Shaping a minibinder against a HIT domain-containing protein

The target is a eukaryotic HIT domain-containing protein.

Target sequence: MENLSLCRRFDKILSKEINATIVYEDDKALAFRDIEPQAPVHVILIPKQRDGLTRLANAEKRHRDILGHLLYVAKKIGEQEKLQEGYRVVINDGPKGCQSTYHLHLHIMGGRQMKWPPG

Starting binder sequence: VVAFYFEKDGEIYRIGIKEEKGYYIAFVEDRDGKKKKRYIKKPKKKKYDYYYDFIDYIFDVYKDYIEKPLDDVDKVLDKLANFIDEKFNQ

Modelled complex:
Amino acid sequence: MENLSLCRRFDKILSKEINATIVYEDDKALAFRDIEPQAPVHVILIPKQRDGLTRLANAEKRHRDILGHLLYVAKKIGEQEKLQEGYRVVINDGPKGCQSTYHLHLHIMGGRQMKWPPG
Amino acid sequence: VVAFYFEKDGEIYRIGIKEEKGYYIAFVEDRDGKKKKRYIKKPKKKKYDYYYDFIDYIFDVYKDYIEKPLDDVDKVLDKLANFIDEKFNQ
């Protein structure tokens, strides 16, 4: 069951009800800067429609096209943000993955040395 | 629509391609909603999905517009429109 209060912010950003610093938009996806960035570049990338993708674990074979699209857009955002020396793309899944918003989203983080191991 | 948002000289712009009946529209739009655009007629028969080509073309001209001195928006839009038109003639 979706937590409506946690997903409401993404819905409001998509509807333009609240301001976000948008960096990319197409018919399938929207990308905007995280309000609490954890790196000099921290962009959130979401599909515009949930289509049952509240988390990665709920993906089905029919979602291959949107998942591939999101990764391609993440690559373009990395180029747009001038992250030629590298960046990290993160999808948090579920409670142990620290997912707090149950609308699939990718974090694109860079502009500093990323730590190893992740987390 | 496919659009990249950027800042130039303290102003927010977006550059993109959108689809209307019969045409694709290459555009640059400022924060005030003022925009310049070019209309590119759709081919009679769609040969394949141009969506990812459009993403690439916008990024290519965006890079020229933001990273190098471009004389004006019209040159950027002509370049973007030419990329699209050349693809239709392949």

All structures and binding changes described here come from a computer model that evaluates predicted interfaces, and none has been measured.

What does p.Val1Ala + p.Asp56Ser + p.Tyr62Glu + p.Glu67Phe do to the starting binder? It brings a large predicted loss, and the model cannot place the candidate reliably. Val1 bonded to target Asp27 through its backbone, which alanine could also do. On the binder's helix, however, Asp56 engaged target Tyr72 and Lys76, Tyr62 rested on target Gln80, and Glu67 paired with target Lys82. Losing those salt bridges may matter, but no substitution is isolated.

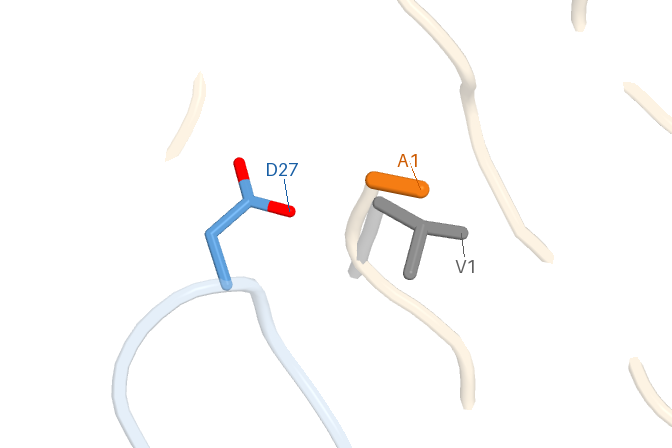
p.Val1Ala laid onto the earlier pose near target Asp27, with the old side chain gray, the new one orange and target residues blue. Dashes in these pictures mark polar contacts in a single prediction; the description keeps to bonds found in a majority of the models.

How does the starting binder take p.Phe4Ile + p.Phe59Val? The result is a predicted gain, making this the template, the design that further candidates build on. In the first strand, Ile4 keeps phenylalanine's contact with target Gln80 but leaves Tyr24, which binder Ile55 picks up. On the helix, Val59 holds target Lys76 and Gln80 but releases Glu79. The shorter contact lists do not explain the gain.

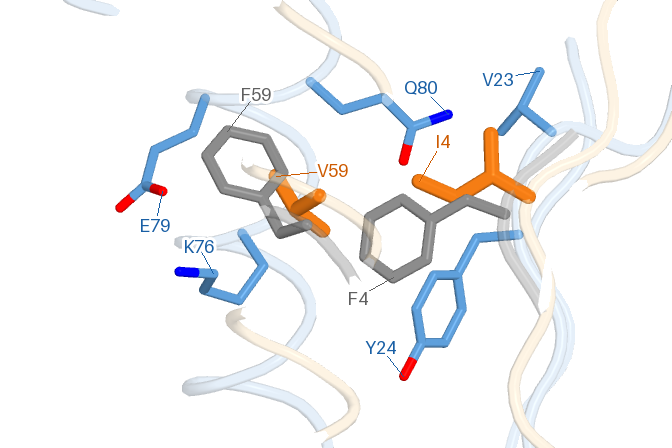
p.Phe59Val and p.Phe4Ile with target Val23, Tyr24, Lys76, Glu79 and Gln80.

What follows from p.Tyr5Leu + p.Tyr52Gln? A large predicted loss, with no dependable pose. Binder Tyr5 lay against target Ile22 and Val23 and hydrogen-bonded to Glu25. On the helix, Tyr52 packed against target His69 and Tyr72 and bonded to His69. Glutamine can form hydrogen bonds but lacks a ring to lay against these aromatic residues. Either substitution could be responsible.

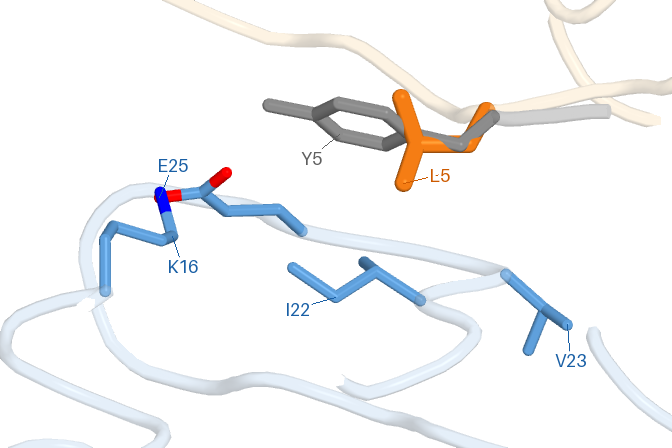
p.Tyr5Leu laid onto the earlier pose near target Lys16, Ile22, Val23 and Glu25.

And p.Tyr5Ile alone? This is a predicted gain and becomes the template. Ile5 keeps the packing on target Ile22 and the backbone bond to Val23. The hydroxyl's bond to target Glu25 disappears, but binder Arg14 now forms a salt bridge there. Isoleucine branches at its beta carbon, a shape that favors strands, so it may steady the pairing with the target's strand.

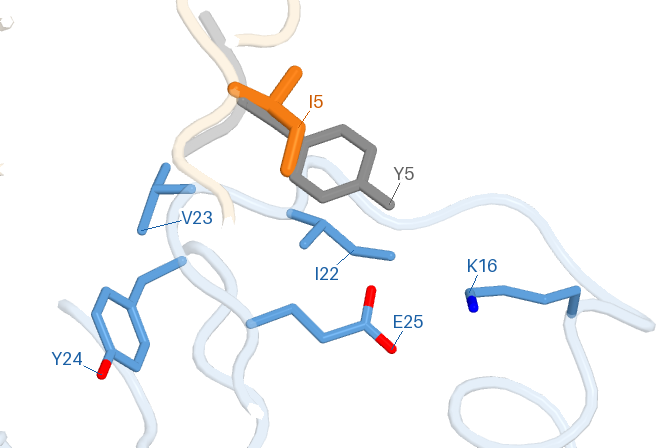
p.Tyr5Ile with target Lys16, Ile22, Val23, Tyr24 and Glu25.

Where does p.Ile4Leu + p.Tyr51Phe + p.Asp56Gln + p.Ile66Leu lead? To a large predicted loss and an uncertain placement. Binder Ile4 packed on target Gln80, while Ile66 only grazed target Lys82. Phe51 lacks the hydroxyl that bonded to target Asp26 and Asp27, and Gln56 lacks the charge that paired with target Lys76. The swaps look mild, but their individual effects cannot be separated.

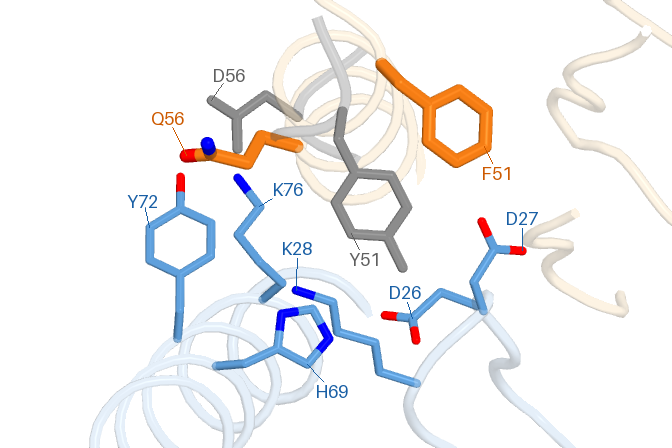
p.Tyr51Phe and p.Asp56Gln laid onto the earlier pose near target Asp26, Asp27, His69, Tyr72 and Lys76.

What about p.Val2Asn, in the first strand? The predicted loss is large. Val2 sat against target Tyr24 and Asp26, whereas asparagine only brushes Glu25 and Asp26. Binder Arg14 also loses its salt bridge, and binder Tyr51 lets go of target Asp26. A polar residue with little preference for strands probably loosens this whole edge.

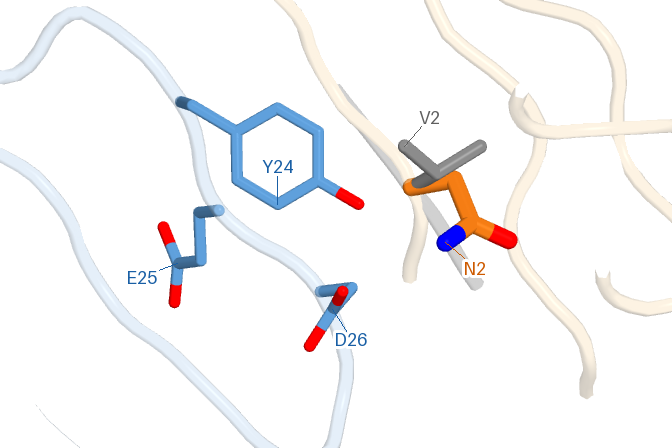
p.Val2Asn with target Tyr24, Glu25 and Asp26.

How does the helix respond to p.Ile55Tyr? With a large predicted loss, leaving no trustworthy pose. Ile55 packed against target Tyr24, and a long, rigid ring with a polar tip may simply not fit in that space.

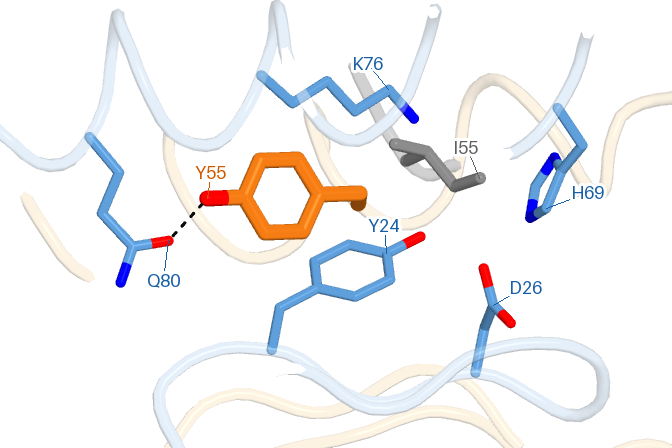
p.Ile55Tyr with target Tyr24, Asp26, His69, Lys76 and Gln80.

What comes of p.Asp56Glu + p.Glu67Leu? Another large predicted loss without a settled pose. Glu56 keeps the charge, but its extra carbon could misalign the bonds to target Tyr72 and Lys76. Leu67 cannot form the salt bridge to target Lys82. Either effect, or both, could account for the result.

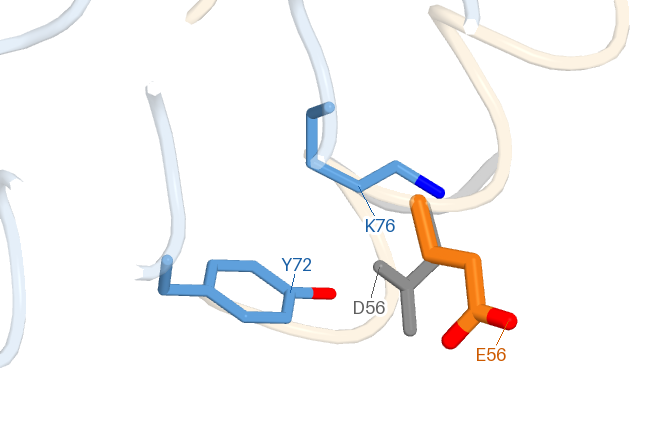
p.Asp56Glu with target Tyr72 and Lys76.

How does p.Ala3Val + p.Ile55Met + p.Tyr62Phe + p.Ile66Phe fare? It shows a large predicted loss. Locally things look fine: Val3 keeps its backbone bond to target Glu25, Met55 spreads across target Tyr24, Tyr72 and Lys76, Phe62 stays on target Gln80, and Phe66 reaches target Lys82. But binder Val2, Ile5 and Arg14 lose their respective links to target Asp26, Val23 and Glu25. Extra helix packing may come at the expense of strand pairing.

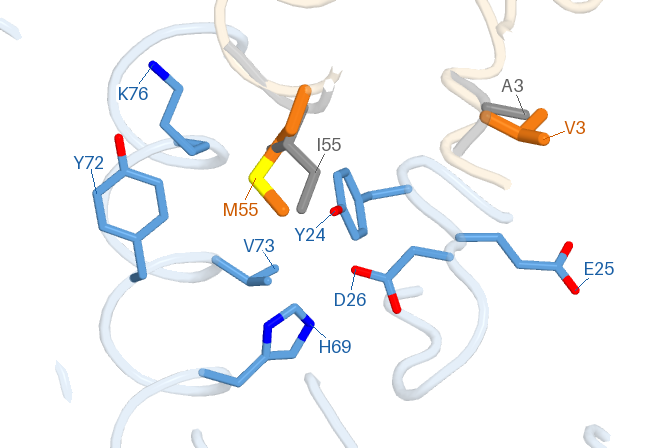
p.Ile55Met and p.Ala3Val with target Tyr24, Glu25, Tyr72 and Lys76.

What is the effect of p.Val1Tyr + p.Ile4Val + p.Val59Tyr + p.Glu67Asp? A predicted gain, and all four substitutions enter the template. At the binder's tip, Tyr1 adds packing on target Glu25. Tyr59 extends valine's contact with target Lys76 to Tyr24 and Gln80, also hydrogen-bonding to the latter. Val4 withdraws to a light touch on target Gln80, and Asp67 preserves the bridge to target Lys82. Binder Ile5 gains packing on target Val23 and Tyr24 and a backbone bond to Gln80. The smaller residue 4 may make room for Tyr59, though the credit cannot be divided here.

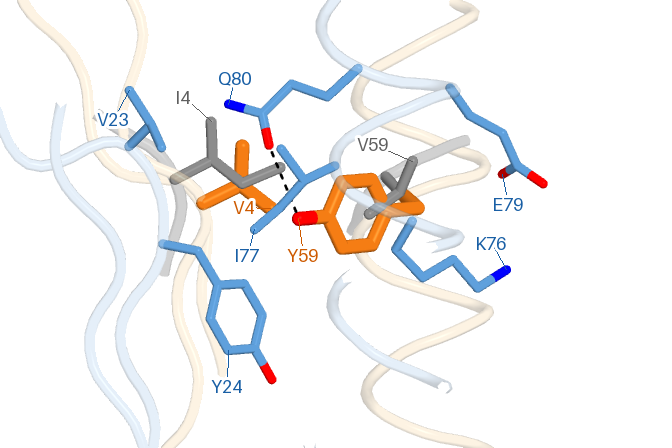
p.Val59Tyr and p.Ile4Val with target Val23, Tyr24, Lys76 and Gln80.

What happens with p.Val4Asn + p.Lys63Gln? The model predicts a large loss and finds no convincing pose. Val4 only skimmed the target, but asparagine is a poorer strand former. On the helix, neutral Gln63 gives up lysine's salt bridge to target Glu79. Both are plausible causes.

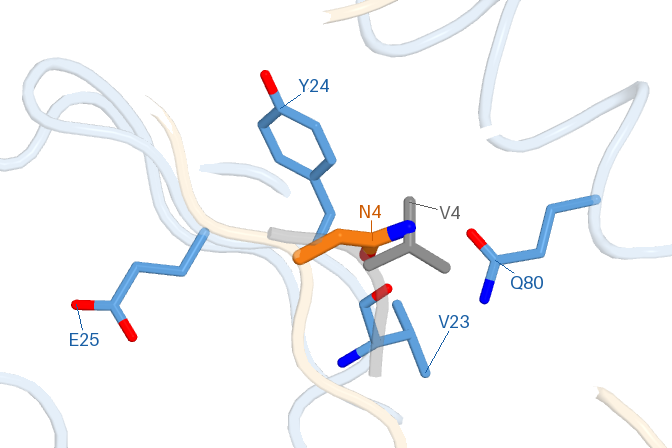
p.Val4Asn with target Val23, Tyr24, Glu25 and Gln80.

What does p.Tyr1Trp do at the binder's tip? It gives a predicted loss. Tryptophan retains the packing on target Glu25 and the backbone bonds to Asp27. Elsewhere, binder Ile5 loses its bond to target Gln80 while binder Tyr51 gains one to target Asp26. The bulkier ring may shift the strand, but these contacts offer no clear explanation.

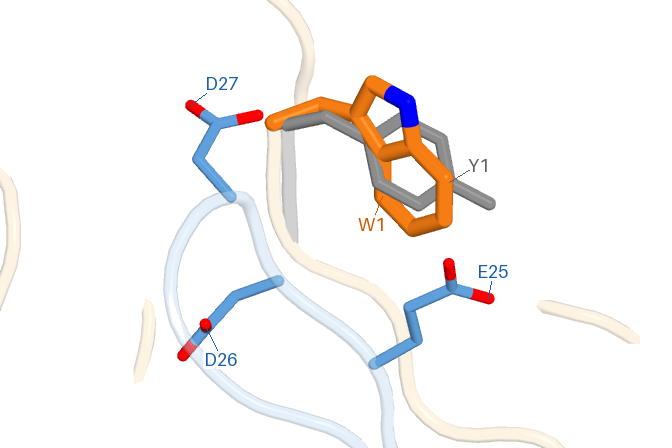
p.Tyr1Trp with target Glu25, Asp26 and Asp27.

And p.Arg14Lys + p.Tyr51Leu + p.Ile55Thr + p.Asp67Asn? This candidate also registers a predicted loss. Lys14, in the second strand, and Asn67 drop the salt bridges to target Glu25 and Lys82. Leu51 still packs but cannot bond to target Asp27 as tyrosine did, and Thr55 moves from target Lys76 to Tyr24. Binder Tyr52 also loses its bond to target His69 and its packing on Tyr72. The cost may be spread across these changes.

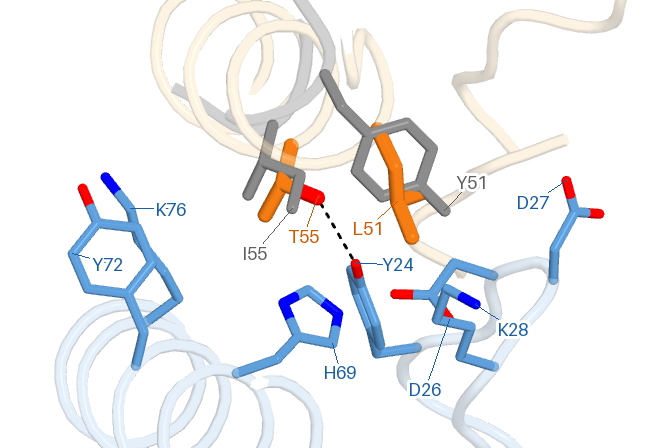
p.Tyr51Leu and p.Ile55Thr with target Tyr24, Asp26, Asp27, His69 and Lys76.

How does p.Ile5Val compare? Predicted binding is essentially unchanged, and the template keeps isoleucine. Valine gives up target Tyr24 but retains the packing on Ile22 and Val23 and the backbone bonds to Val23 and Gln80. This fits the idea that beta-branching matters more here than length.

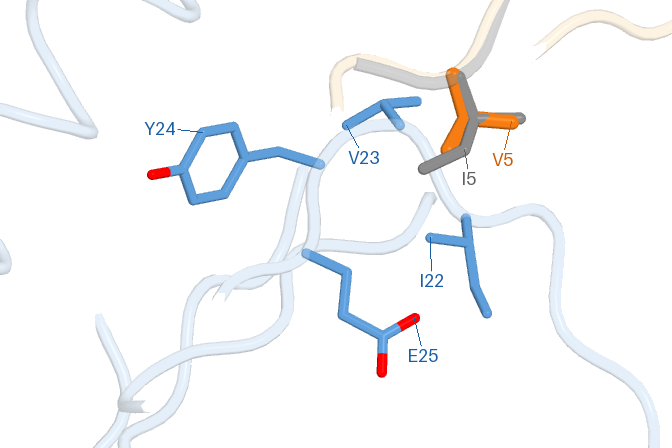
p.Ile5Val with target Ile22, Val23, Tyr24 and Glu25.

What does p.Tyr51Asp + p.Lys63Arg change? The prediction stays about level, so the template stands. Arg63 maintains the salt bridge to target Glu79. Asp51 abandons tyrosine's contacts with target Asp26, Asp27 and His69 and only grazes Lys28. Tyr51 therefore seems less important than it looks, unless arginine is compensating.

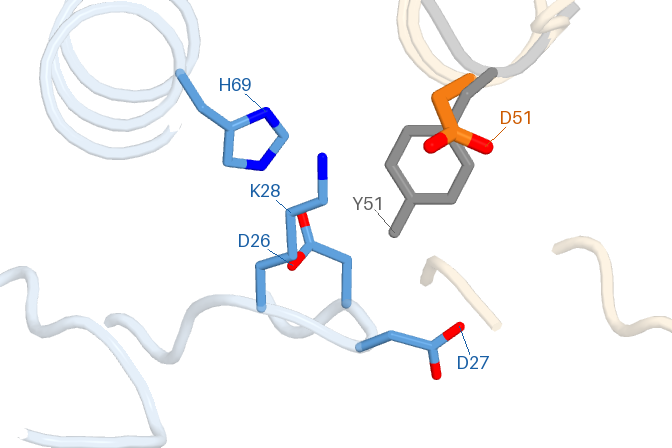
p.Tyr51Asp with target Asp26, Asp27, Lys28 and His69.

What about p.Tyr59Leu on the helix? The outcome is a predicted loss. Leucine still packs on target Lys76 and Gln80, but it misses Tyr24 and cannot hydrogen-bond to Gln80. Binder Ile5 loses its own bond to that glutamine too. In this template, tyrosine's reach and hydroxyl both appear useful.

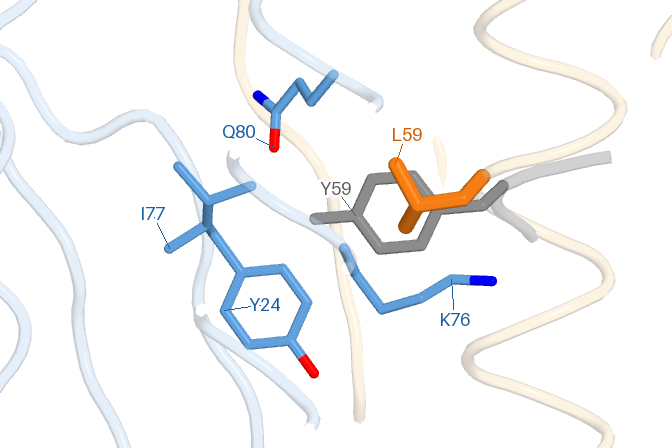
p.Tyr59Leu with target Tyr24, Lys76, Ile77 and Gln80.

How does the strand take p.Val4Ala? A large predicted loss follows. Valine made only faint contact with target Val23, Tyr24 and Gln80, and alanine even adds a backbone bond to target Glu25, although binder Ile5 slips off target Tyr24. Contacts hardly explain so steep a drop. Valine may instead support the strand's shape or the binder's own packing.

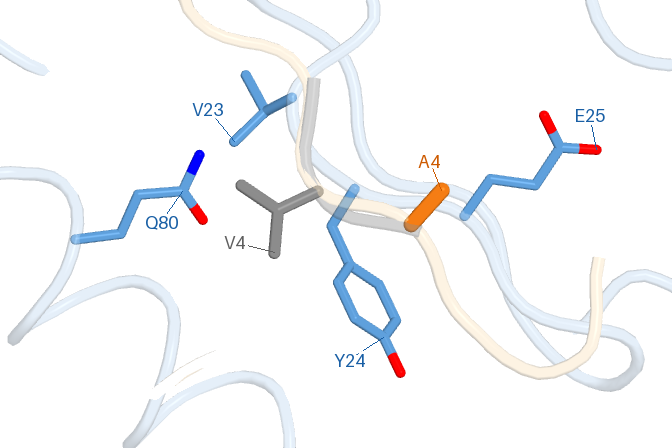
p.Val4Ala with target Val23, Tyr24, Glu25 and Gln80.

What results from p.Tyr51Asp + p.Asp56Met + p.Tyr59Arg + p.Lys63Arg? A large predicted loss, with no reliable placement. Asp51 and Arg63 were tolerated together earlier, so suspicion falls on the other two. Met56 cannot reproduce aspartate's polar bonds to target Tyr72 and Lys76, and Arg59 replaces a well-packed ring with a positive charge beside that same lysine.

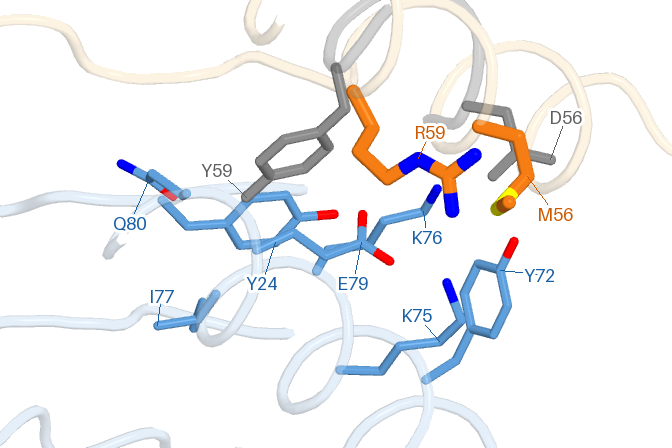
p.Tyr59Arg and p.Asp56Met laid onto the earlier pose near target Tyr24, Tyr72, Lys76 and Gln80.

The best design overall is the template carrying p.Val1Tyr + p.Phe4Val + p.Tyr5Ile + p.Phe59Tyr + p.Glu67Asp. It shows a large predicted gain over the start, and its interface is modelled with confidence.

Final binder sequence: YVAVIFEKDGEIYRIGIKEEKGYYIAFVEDRDGKKKKRYIKKPKKKKYDYYYDFIDYIYDVYKDYIDKPLDDVDKVLDKLANFIDEKFNQ

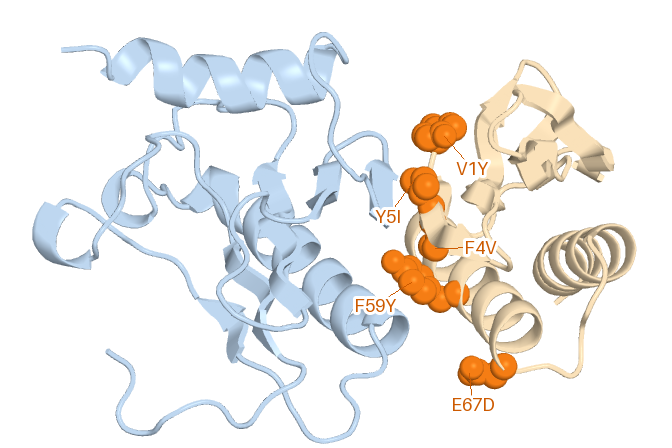
The whole final complex, with the target pale blue, the binder pale orange and side chains that differ from the start as orange spheres.

The predictions favor a binder whose first strand pairs, backbone to backbone, with the target stretch from Val23 to Asp27. Beta-branched hydrophobic residues suit that strand: valine at binder positions 2 and 4, and isoleucine or valine at 5. Tyrosine is preferred to tryptophan at position 1, and Arg14 supplies a partner for target Glu25.

Along the binder's helix, the predictions favor Tyr59 reaching target Tyr24, Lys76 and Gln80, a compact isoleucine at 55, and Tyr52 against target His69 and Tyr72. The favored charges complement the target's: aspartate at 56 for Lys76, lysine or arginine at 63 for Glu79, and an acid at 67 for Lys82. Every candidate replacing Asp56 suffered a large predicted loss, though positions 52, 56, 63 and 67 were only ever changed alongside others. Position 51 appears more forgiving.

The changes to avoid, by these predictions, are asparagine at 2, alanine at 4, tyrosine at 55, leucine in place of Tyr59, and combinations that remove salt bridges or add helix contacts while loosening the paired strands.